The target is UPF0306 protein PM1958 from Pasteurella multocida.

Target sequence: MHKRVVDFIKKQYLFTLACTENNLPWANAFYYVFDEKENRLIYITGDQTHHAKVLRNNSRVAGTIFVPTKFVPSLQGVQFTGRSSQLFSTQAEQARALYKTEYSHHLIDQLTVWQVELEYVRLVDNSLGLFSTIEWRKGQVVEETDHYA

Starting minibinder sequence: SPEEETERKFEAYIEELREIYKKYDLSKYKDAEEFVKVVAETPTFKAFFKRFEKSLGDPLLLFALADAMDEIFEELKS

The predicted pose of the binder on its target:
């Protein structure tokens, strides 16, 4: 993943995550931590929430991470797609530990831990030129691409 | 307005949380971390939290509740 995309996602802390069931969309904002090593977003939520029930039936998600601004030349944001799933056992403990590096609330130990495995990411960054974009897709080997370019 | 109703409900849950905390001798706990671990496992808190999730199942309000649990401990212990 391009360093500018990574740095943007690491700097932010809220995403909007959209899920769907039977073509009916639902979206919420979550506090997240970016796991750069695994190219995933970690979040927490309640077990009995509507979005948790929807996500257990359909893991396909899309989302956004935008810095709010009315000043268009400063506009920066990420659009993403992926799969969101609840983590359990050792995987949940490892993800929770990473989440707790950024958030200290003690209720976190009692909540369900979830991930978004990123499949596609698009950074829009107007500071690089109006509507300039950088894209990433899971399974794309950038170093090999750069070698053959 | 829906926003005013949500705020009113959230504030009512925060007052209920304070009443739960007042049933404990907070001086027996070193810090908010120790107390929250204990209270979160109690049947009283689990029933409260289940109602909160069903009524206000918004992840941002869940985070606000988590913040309040730590703050109320410090407030009431002082």
């Amino acid at each position: 993943m391009h360093k500018r995309v990574v740095d943007f996602i690491k700097k932010q802390y809220l995403f909007t995550l959209a899920c769907t069931e039977n073509n009916l969309p639902w979206a919420n904002a979550f506090y997240y931590v970016f796991d750069e090593k695994e190219n995933r977003l970690i979040y927490i939520t309640g077990d009995q929430t509507h979005h948790a029930k929807v996500l257990r039936n359909n893991s396909r998600v899309a989302g956004t991470i935008f810095v709010p601004t009315k000043f268009v030349p400063s506009l920066q944001g990420v659009q993403f797609t992926g799969r969101s799933s609840q983590l359990f056992s050792t995987q949940a403990e490892q993800a929770r530990a990473l989440y707790k590096t950024e958030y200290s609330h003690h209720l976190i130990d009692q909540l369900t831990v979830w991930q978004v495995e990123l499949e596609y990411v698009r950074l829009v960054d107007n500071s690089l030129g109006l509507f300039s974009t950088i894209e990433w897709r899971k399974g794309q080997v950038v170093e090999e691409t750069d070698h053959y370019a | 307005s829906p926003e005013e109703e949500t705020e009113r409900k959230f504030e009512a849950y925060i007052e209920e949380l304070r009443e739960i905390y007042k049933k404990y001798d907070l001086s027996k706990y070193k810090d908010a971390e120790e107390f929250v671990k204990v209270v979160a496992e109690t049947p009283t808190f689990k029933a409260f939290f289940k109602r909160f999730e069903k009524s206000l199942g918004d992840p941002l309000l869940l985070f606000a509740l988590a913040d309040a649990m730590d703050e109320i401990f410090e407030e009431l212990k002082s």

All structures and outcomes were computed rather than measured, with each effect judged by comparing scores of predicted interfaces.

The first step was Ala66Met, in the binder's fourth helix, where alanine lay against the target's His105 and Leu107. Computed binding went up, and this variant became the parent, the design on which further replacements were made. Methionine kept both contacts, reached the target's Ile108 and formed a backbone hydrogen bond with His105. Its long, flexible side chain probably filled nonpolar space beyond the reach of a methyl group.

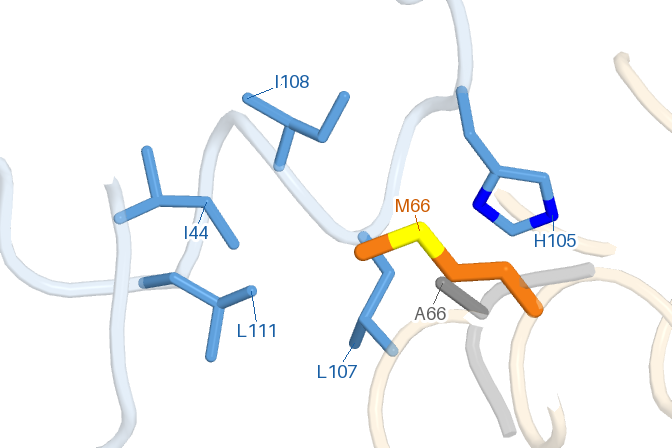
Ala66Met near target His105, Leu107 and Ile108, with the old side chain in gray, the new one in orange and the target's residues in blue. Dashes in these pictures mark polar contacts in a single prediction; the description keeps to bonds found in a majority of the models.

The second step paired Met66Val with Met69Ala, one turn along the same helix. Met66 had touched the target's His105, Leu107 and Ile108, and Met69 its His105. The pair was inferior by the score, and the parent was kept. Val66 lost Ile108 and the hydrogen bond, while Ala69 rested on Leu107. Shortening both side chains may have loosened the packing, though their effects could not be separated.

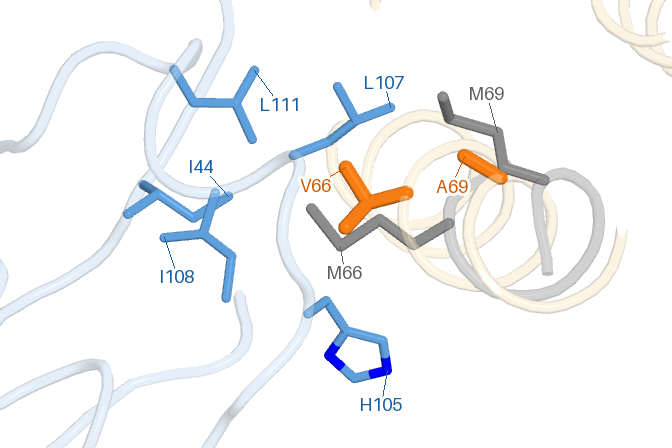
Met66Val and Met69Ala, with target His105, Leu107 and Ile108.

Next came Glu53Met in the third helix, where glutamate sat against the target's Gly46 and hydrogen-bonded to the backbone of its Asp47. The replacement was predicted to be harmless, but was not adopted. Methionine only grazed Gly46 and gave up the hydrogen bond. That bond may have been worth little, as is common when water can serve as an alternative partner.

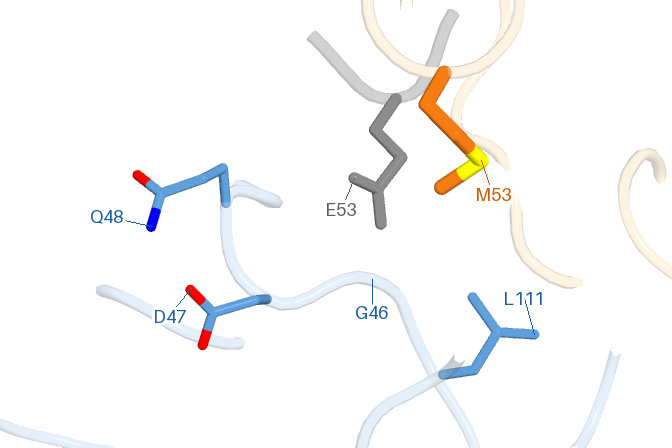
Glu53Met beside target Gly46, Asp47 and Gln48.

The fourth step combined Glu53Met with Met66Val, altering the binder's contacts with both the target's Gly46–Asp47 loop and its His105, Leu107 and Ile108. The variant underperformed badly in silico and was dropped. It could not be placed reliably on the target, so there were no contacts to interpret. Since Glu53Met alone had been tolerated, valine at position 66, or the combination, was the likely cause.

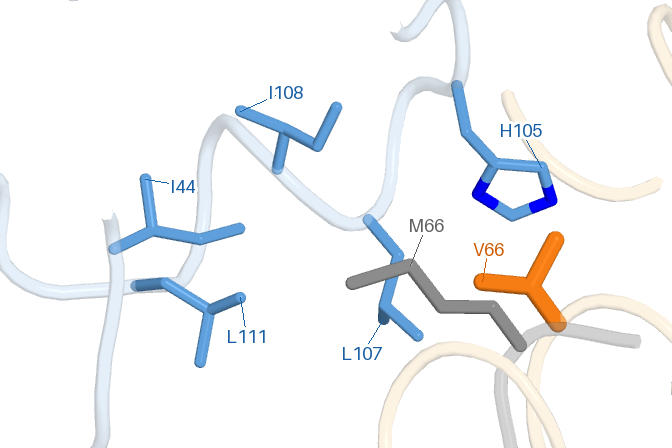
Met66Val, with target Ile44, His105, Leu107 and Ile108.

Val36Thr changed a residue in the second helix that only brushed the target's His105 and His106. Computed binding stayed about level, and the parent remained. Threonine settled against His106, while the binder's Ala40 lost a backbone hydrogen bond to the target's Gln110. Threonine resembles valine in shape, and this lightly engaged site apparently had room for its hydroxyl group.

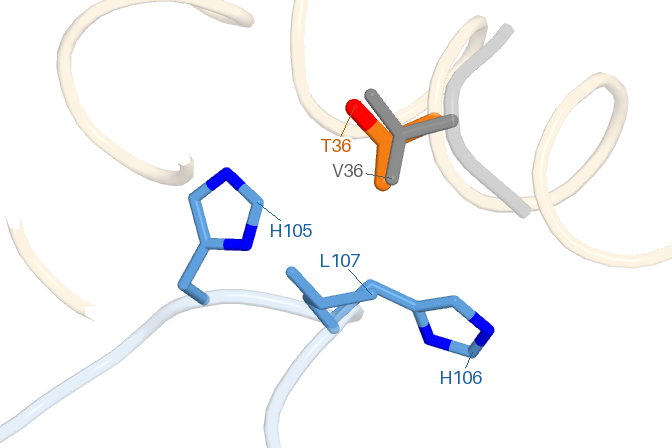
Val36Thr next to target His105, His106 and Leu107.

The sixth step made two replacements in the fourth helix, Leu60Gly and Asp70Asn. Leu60 had rested on the target's Ala29 and Tyr31, and Asp70 had hydrogen-bonded to its His105. The pair was predicted to be very harmful and was discarded. No trustworthy arrangement of the complex emerged. Glycine removes a nonpolar side chain and tends to destabilize helices, while asparagine removes a charge, so either could have contributed.

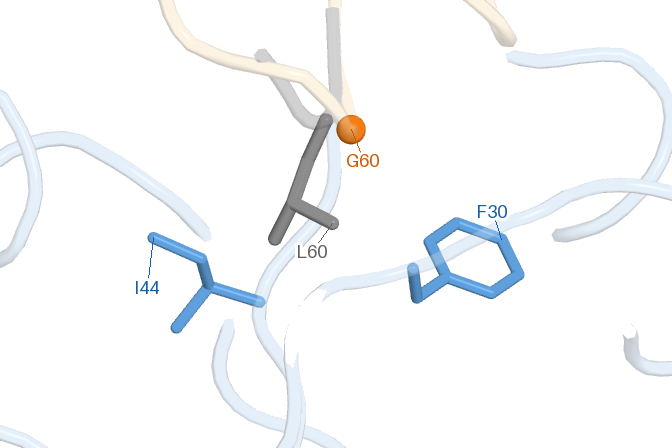
Leu60Gly near target Phe30 and Ile44, with the old binder overlaid on the new pose.

Val36Asp and Glu53Gln were then tried together. Valine had skimmed the target's His105 and His106, and glutamate had engaged its Gly46 and Asp47. The variant was about equal by the score and did not displace the parent. Asp36 gained a hydrogen bond to His105 as the binder's Asp70 lost its own, and Gln53 made only glancing contacts. Gains and losses may have cancelled.

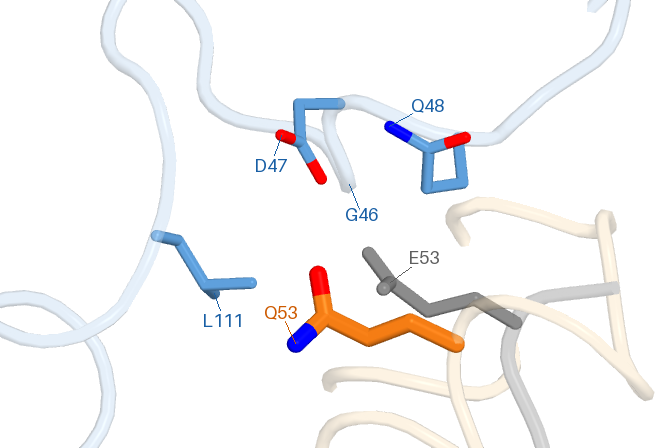
Glu53Gln, with target Gly46, Asp47, Gln48 and Leu111.

The eighth step joined Val36Ile, at the fringe of the target's His105 and His106, to Met66Val, where methionine spanned its His105, Leu107 and Ile108. Computed binding went down, so neither was retained. Ile36 packed against His106 and Leu107, but Val66 again lacked Ile108 and the backbone hydrogen bond. Every variant carrying Val66 had now fallen behind, suggesting that a short, branched side chain suited this site poorly.

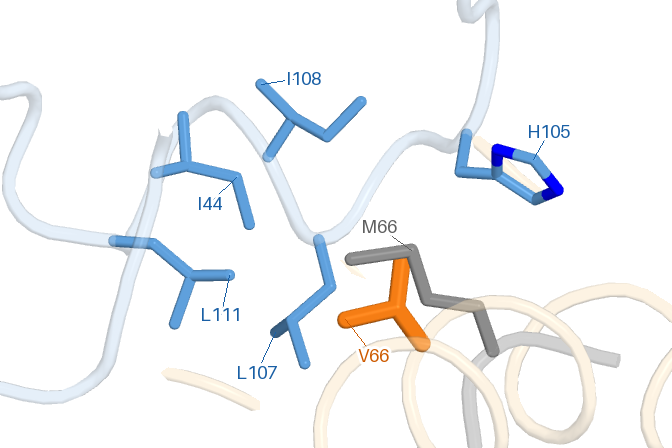
Met66Val among target His105, Leu107, Ile108 and Leu111.

The ninth step introduced Lys54Ile in the third helix and Leu62Phe in the fourth. Lysine had leaned on the target's Gln48, and leucine on its Thr45 and Leu111. The variant outperformed the parent in silico and took its place. Ile54 hardly met Gln48, whereas Phe62 kept leucine's partners and added the target's Gly46 and Thr49. The binder's Glu53 also regained a hydrogen bond to the Gln48 backbone, though it lay near the like-charged Asp47. Broader coverage of the loop by the aromatic ring was a plausible reason, but neither replacement was tested alone.

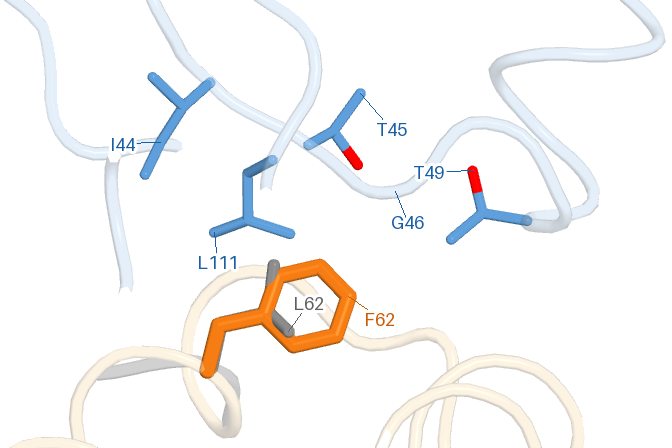
Leu62Phe, with target Thr45, Gly46, Thr49 and Leu111.

Phe63Leu altered the neighboring binder residue, whose ring nestled among the target's Tyr31, Ile44, Tyr99 and Tyr103. Computed binding fell sharply, and phenylalanine stayed. Leucine held on to Tyr31 and Tyr103 but lost Ile44 and Tyr99. Being nonpolar was evidently not enough: this tyrosine-lined pocket seemed to need the size and flat face of an aromatic ring.

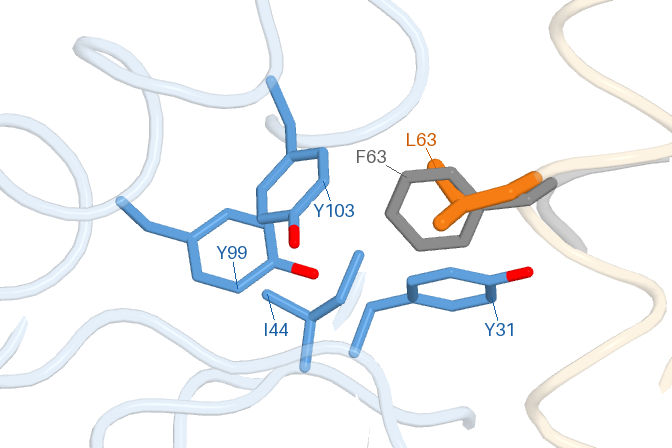
Phe63Leu among target Tyr31, Ile44, Tyr99 and Tyr103.

The eleventh step coupled Glu53Met with Met66Ala. In this parent, Glu53 hydrogen-bonded to the target's backbone at Asp47 and Gln48, and Met66 still touched its His105, Leu107 and Ile108. The result was far inferior by the score and was set aside. Met53 had no consistent partner, and Ala66 contacted only His105. Its backbone hydrogen bond survived, which suggested that this bond could not stand in for side-chain packing.

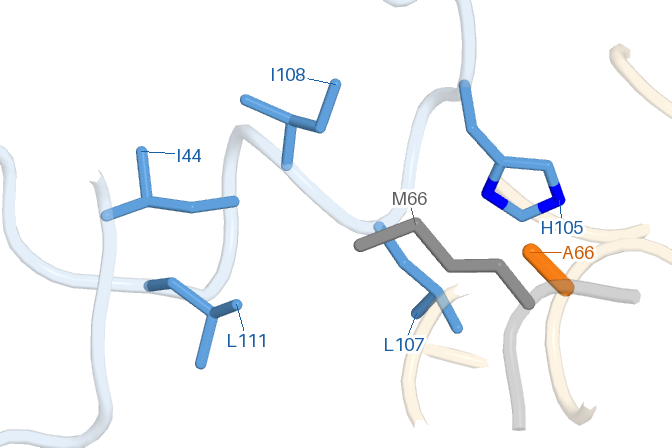
Met66Ala, with target His105, Leu107 and Ile108.

Met66Ala was then made alone, trimming the side chain that reached the target's Ile108 while leaving the binder's Glu53 in place. It was predicted to be strongly harmful, and the parent stood. Alanine touched the target's His105 and Leu107 but lost Ile108 and the hydrogen bond. This reversal isolated the value of methionine and implied that its loss could account for much of the preceding result.

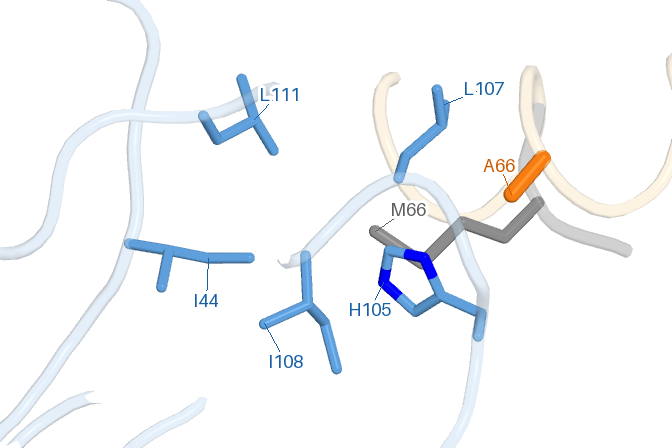
Met66Ala beside target Ile44, His105, Leu107, Ile108 and Leu111.

The thirteenth step placed Glu33Asp and Ala40Val in the second helix. Glu33 had no lasting contact with the target, and Ala40 only just reached its His106 and Gln110. The pair was superior by the score and was carried forward in the new parent. Asp33 hydrogen-bonded to His106, and Val40 fitted against the target's His106, Leu107 and Gln110. The shorter acid may have positioned its carboxylate better, and valine may have filled a gap, but the credit could not be divided.

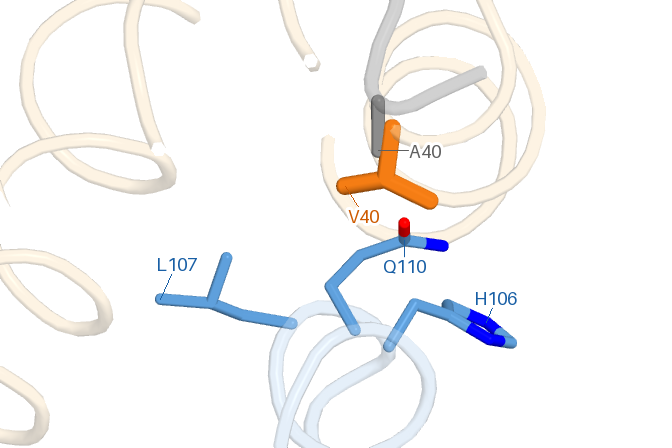
Ala40Val facing target His106, Leu107 and Gln110.

Val36Asn and Ile54Lys followed, at two lightly engaged sites: Val36 by the target's His105 and His106, and Ile54 by its Gln48. Computed binding was essentially unchanged, and the parent was retained. Asn36 touched both histidines and hydrogen-bonded to His105, while Lys54 found no stable partner. The added contacts thus brought no net benefit. Unless the two effects offset each other, the tolerance for lysine pointed to Phe62 as the more useful part of the ninth step.

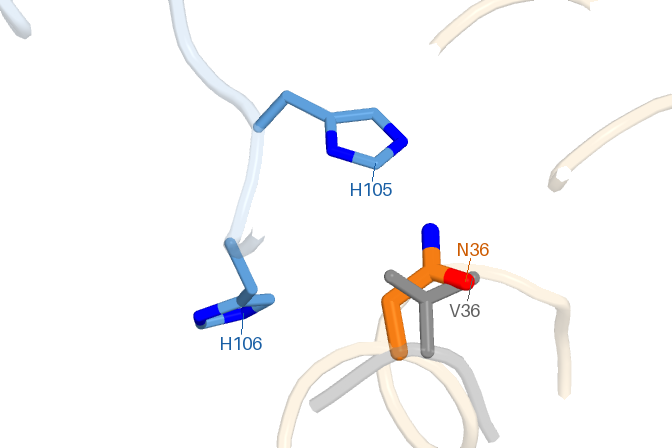
Val36Asn alongside target His105 and His106.

The fifteenth step combined Asp33Thr with Phe62Tyr. Asp33 had hydrogen-bonded to the target's His106, and Phe62 had covered its Thr45, Gly46, Thr49 and Leu111. The variant underperformed by a wide margin in silico and was not kept. Thr33 lost the hydrogen bond, Tyr62 lost Thr49, and the binder's Val40 parted from the target's His106 and Gln110. The missing carboxylate, an awkwardly placed tyrosine hydroxyl, or both might have been responsible.

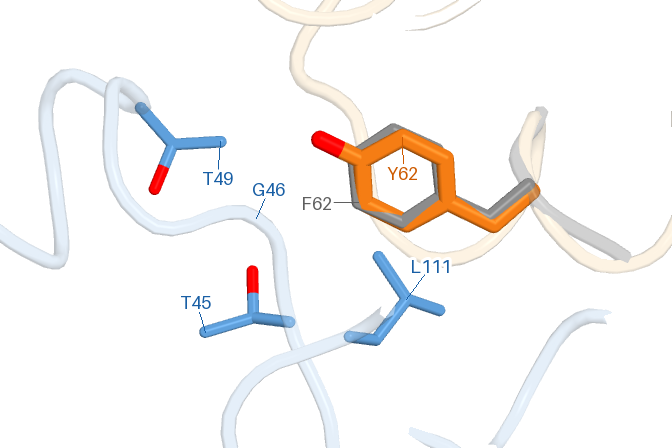
Phe62Tyr near target Thr45, Gly46, Thr49 and Leu111.

Ile54Gln was next paired with Met66Ile. Ile54 had grazed the target's Gln48, while Met66 lay across its His105, Leu107 and Ile108. Computed binding went down, leaving the parent in place. Gln54 made closer contact with Gln48, but Ile66 lost Ile108 and the backbone hydrogen bond. Isoleucine is about as bulky as methionine but branches near the backbone, so reach and flexibility probably mattered more than volume.

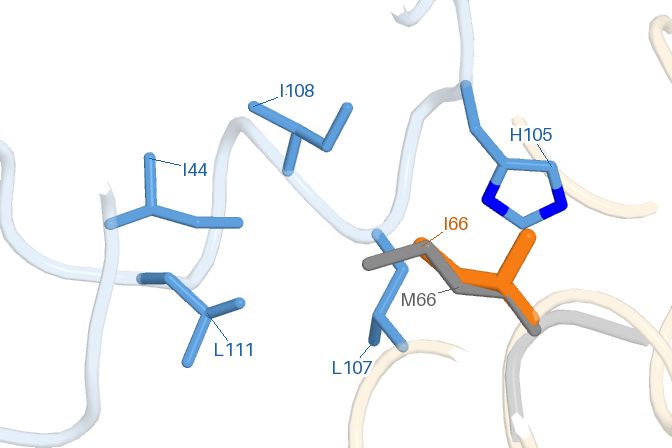
Met66Ile, with target His105, Leu107 and Ile108.

The seventeenth step brought together Lys46Ser, in the third helix, and Phe63Ile. Lysine had made faint contact with the target's Gln110, and phenylalanine had occupied the pocket formed by its Tyr31, Ile44, Tyr99 and Tyr103. The pair was predicted to be very harmful and was rejected. Ser46 had no regular contact, and Ile63 retained only Tyr31. In light of Phe63Leu, an underfilled pocket was the likeliest explanation, although serine may have contributed.

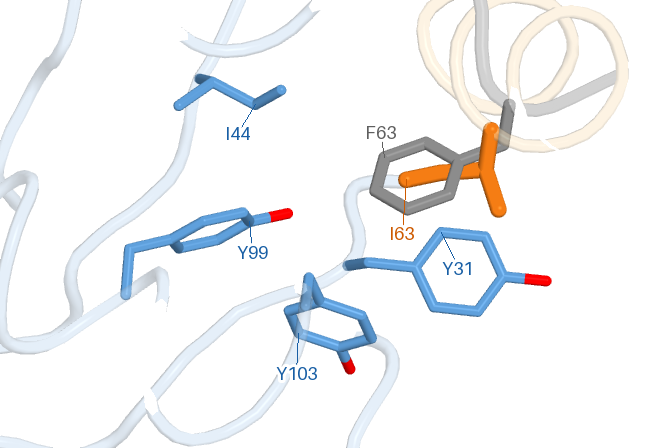
Phe63Ile, with target Tyr31, Ile44, Tyr99 and Tyr103.

The best design overall was the parent established at the thirteenth step. It carried Glu33Asp, Ala40Val, Lys54Ile, Leu62Phe and Ala66Met, was far superior to the start by the score, and had a confidently predicted interface.

Final sequence: SPEEETERKFEAYIEELREIYKKYDLSKYKDADEFVKVVVETPTFKAFFKRFEISLGDPLLFFALMDAMDEIFEELKS

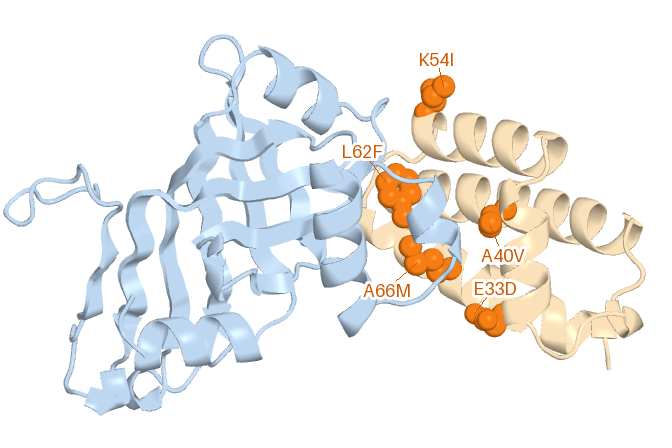
The whole final complex, with the target in pale blue, the binder in pale orange and the side chains that differ from the start as orange spheres.

Against this target, the predictions favored an interface built around the binder's fourth helix. The clearest preferences were for an aromatic ring at position 63, filling the target's tyrosine-lined pocket, and a long, unbranched methionine at 66, reaching its Ile108. Paired replacements gave less direct support for phenylalanine at 62, over the target's Thr45, Gly46 and Thr49, and for keeping the binder's Leu60 and Asp70. In the second helix, a short acid at 33 and a compact nonpolar residue at 40 were favored together, beside the target's His106. Binder positions 36, 53 and 54 appeared permissive, and extra contacts there brought no clear predicted gain. The changes to avoid, by these predictions, were leucine or isoleucine at 63 and alanine, valine or isoleucine at 66, along with the pairs Leu60Gly with Asp70Asn and Asp33Thr with Phe62Tyr.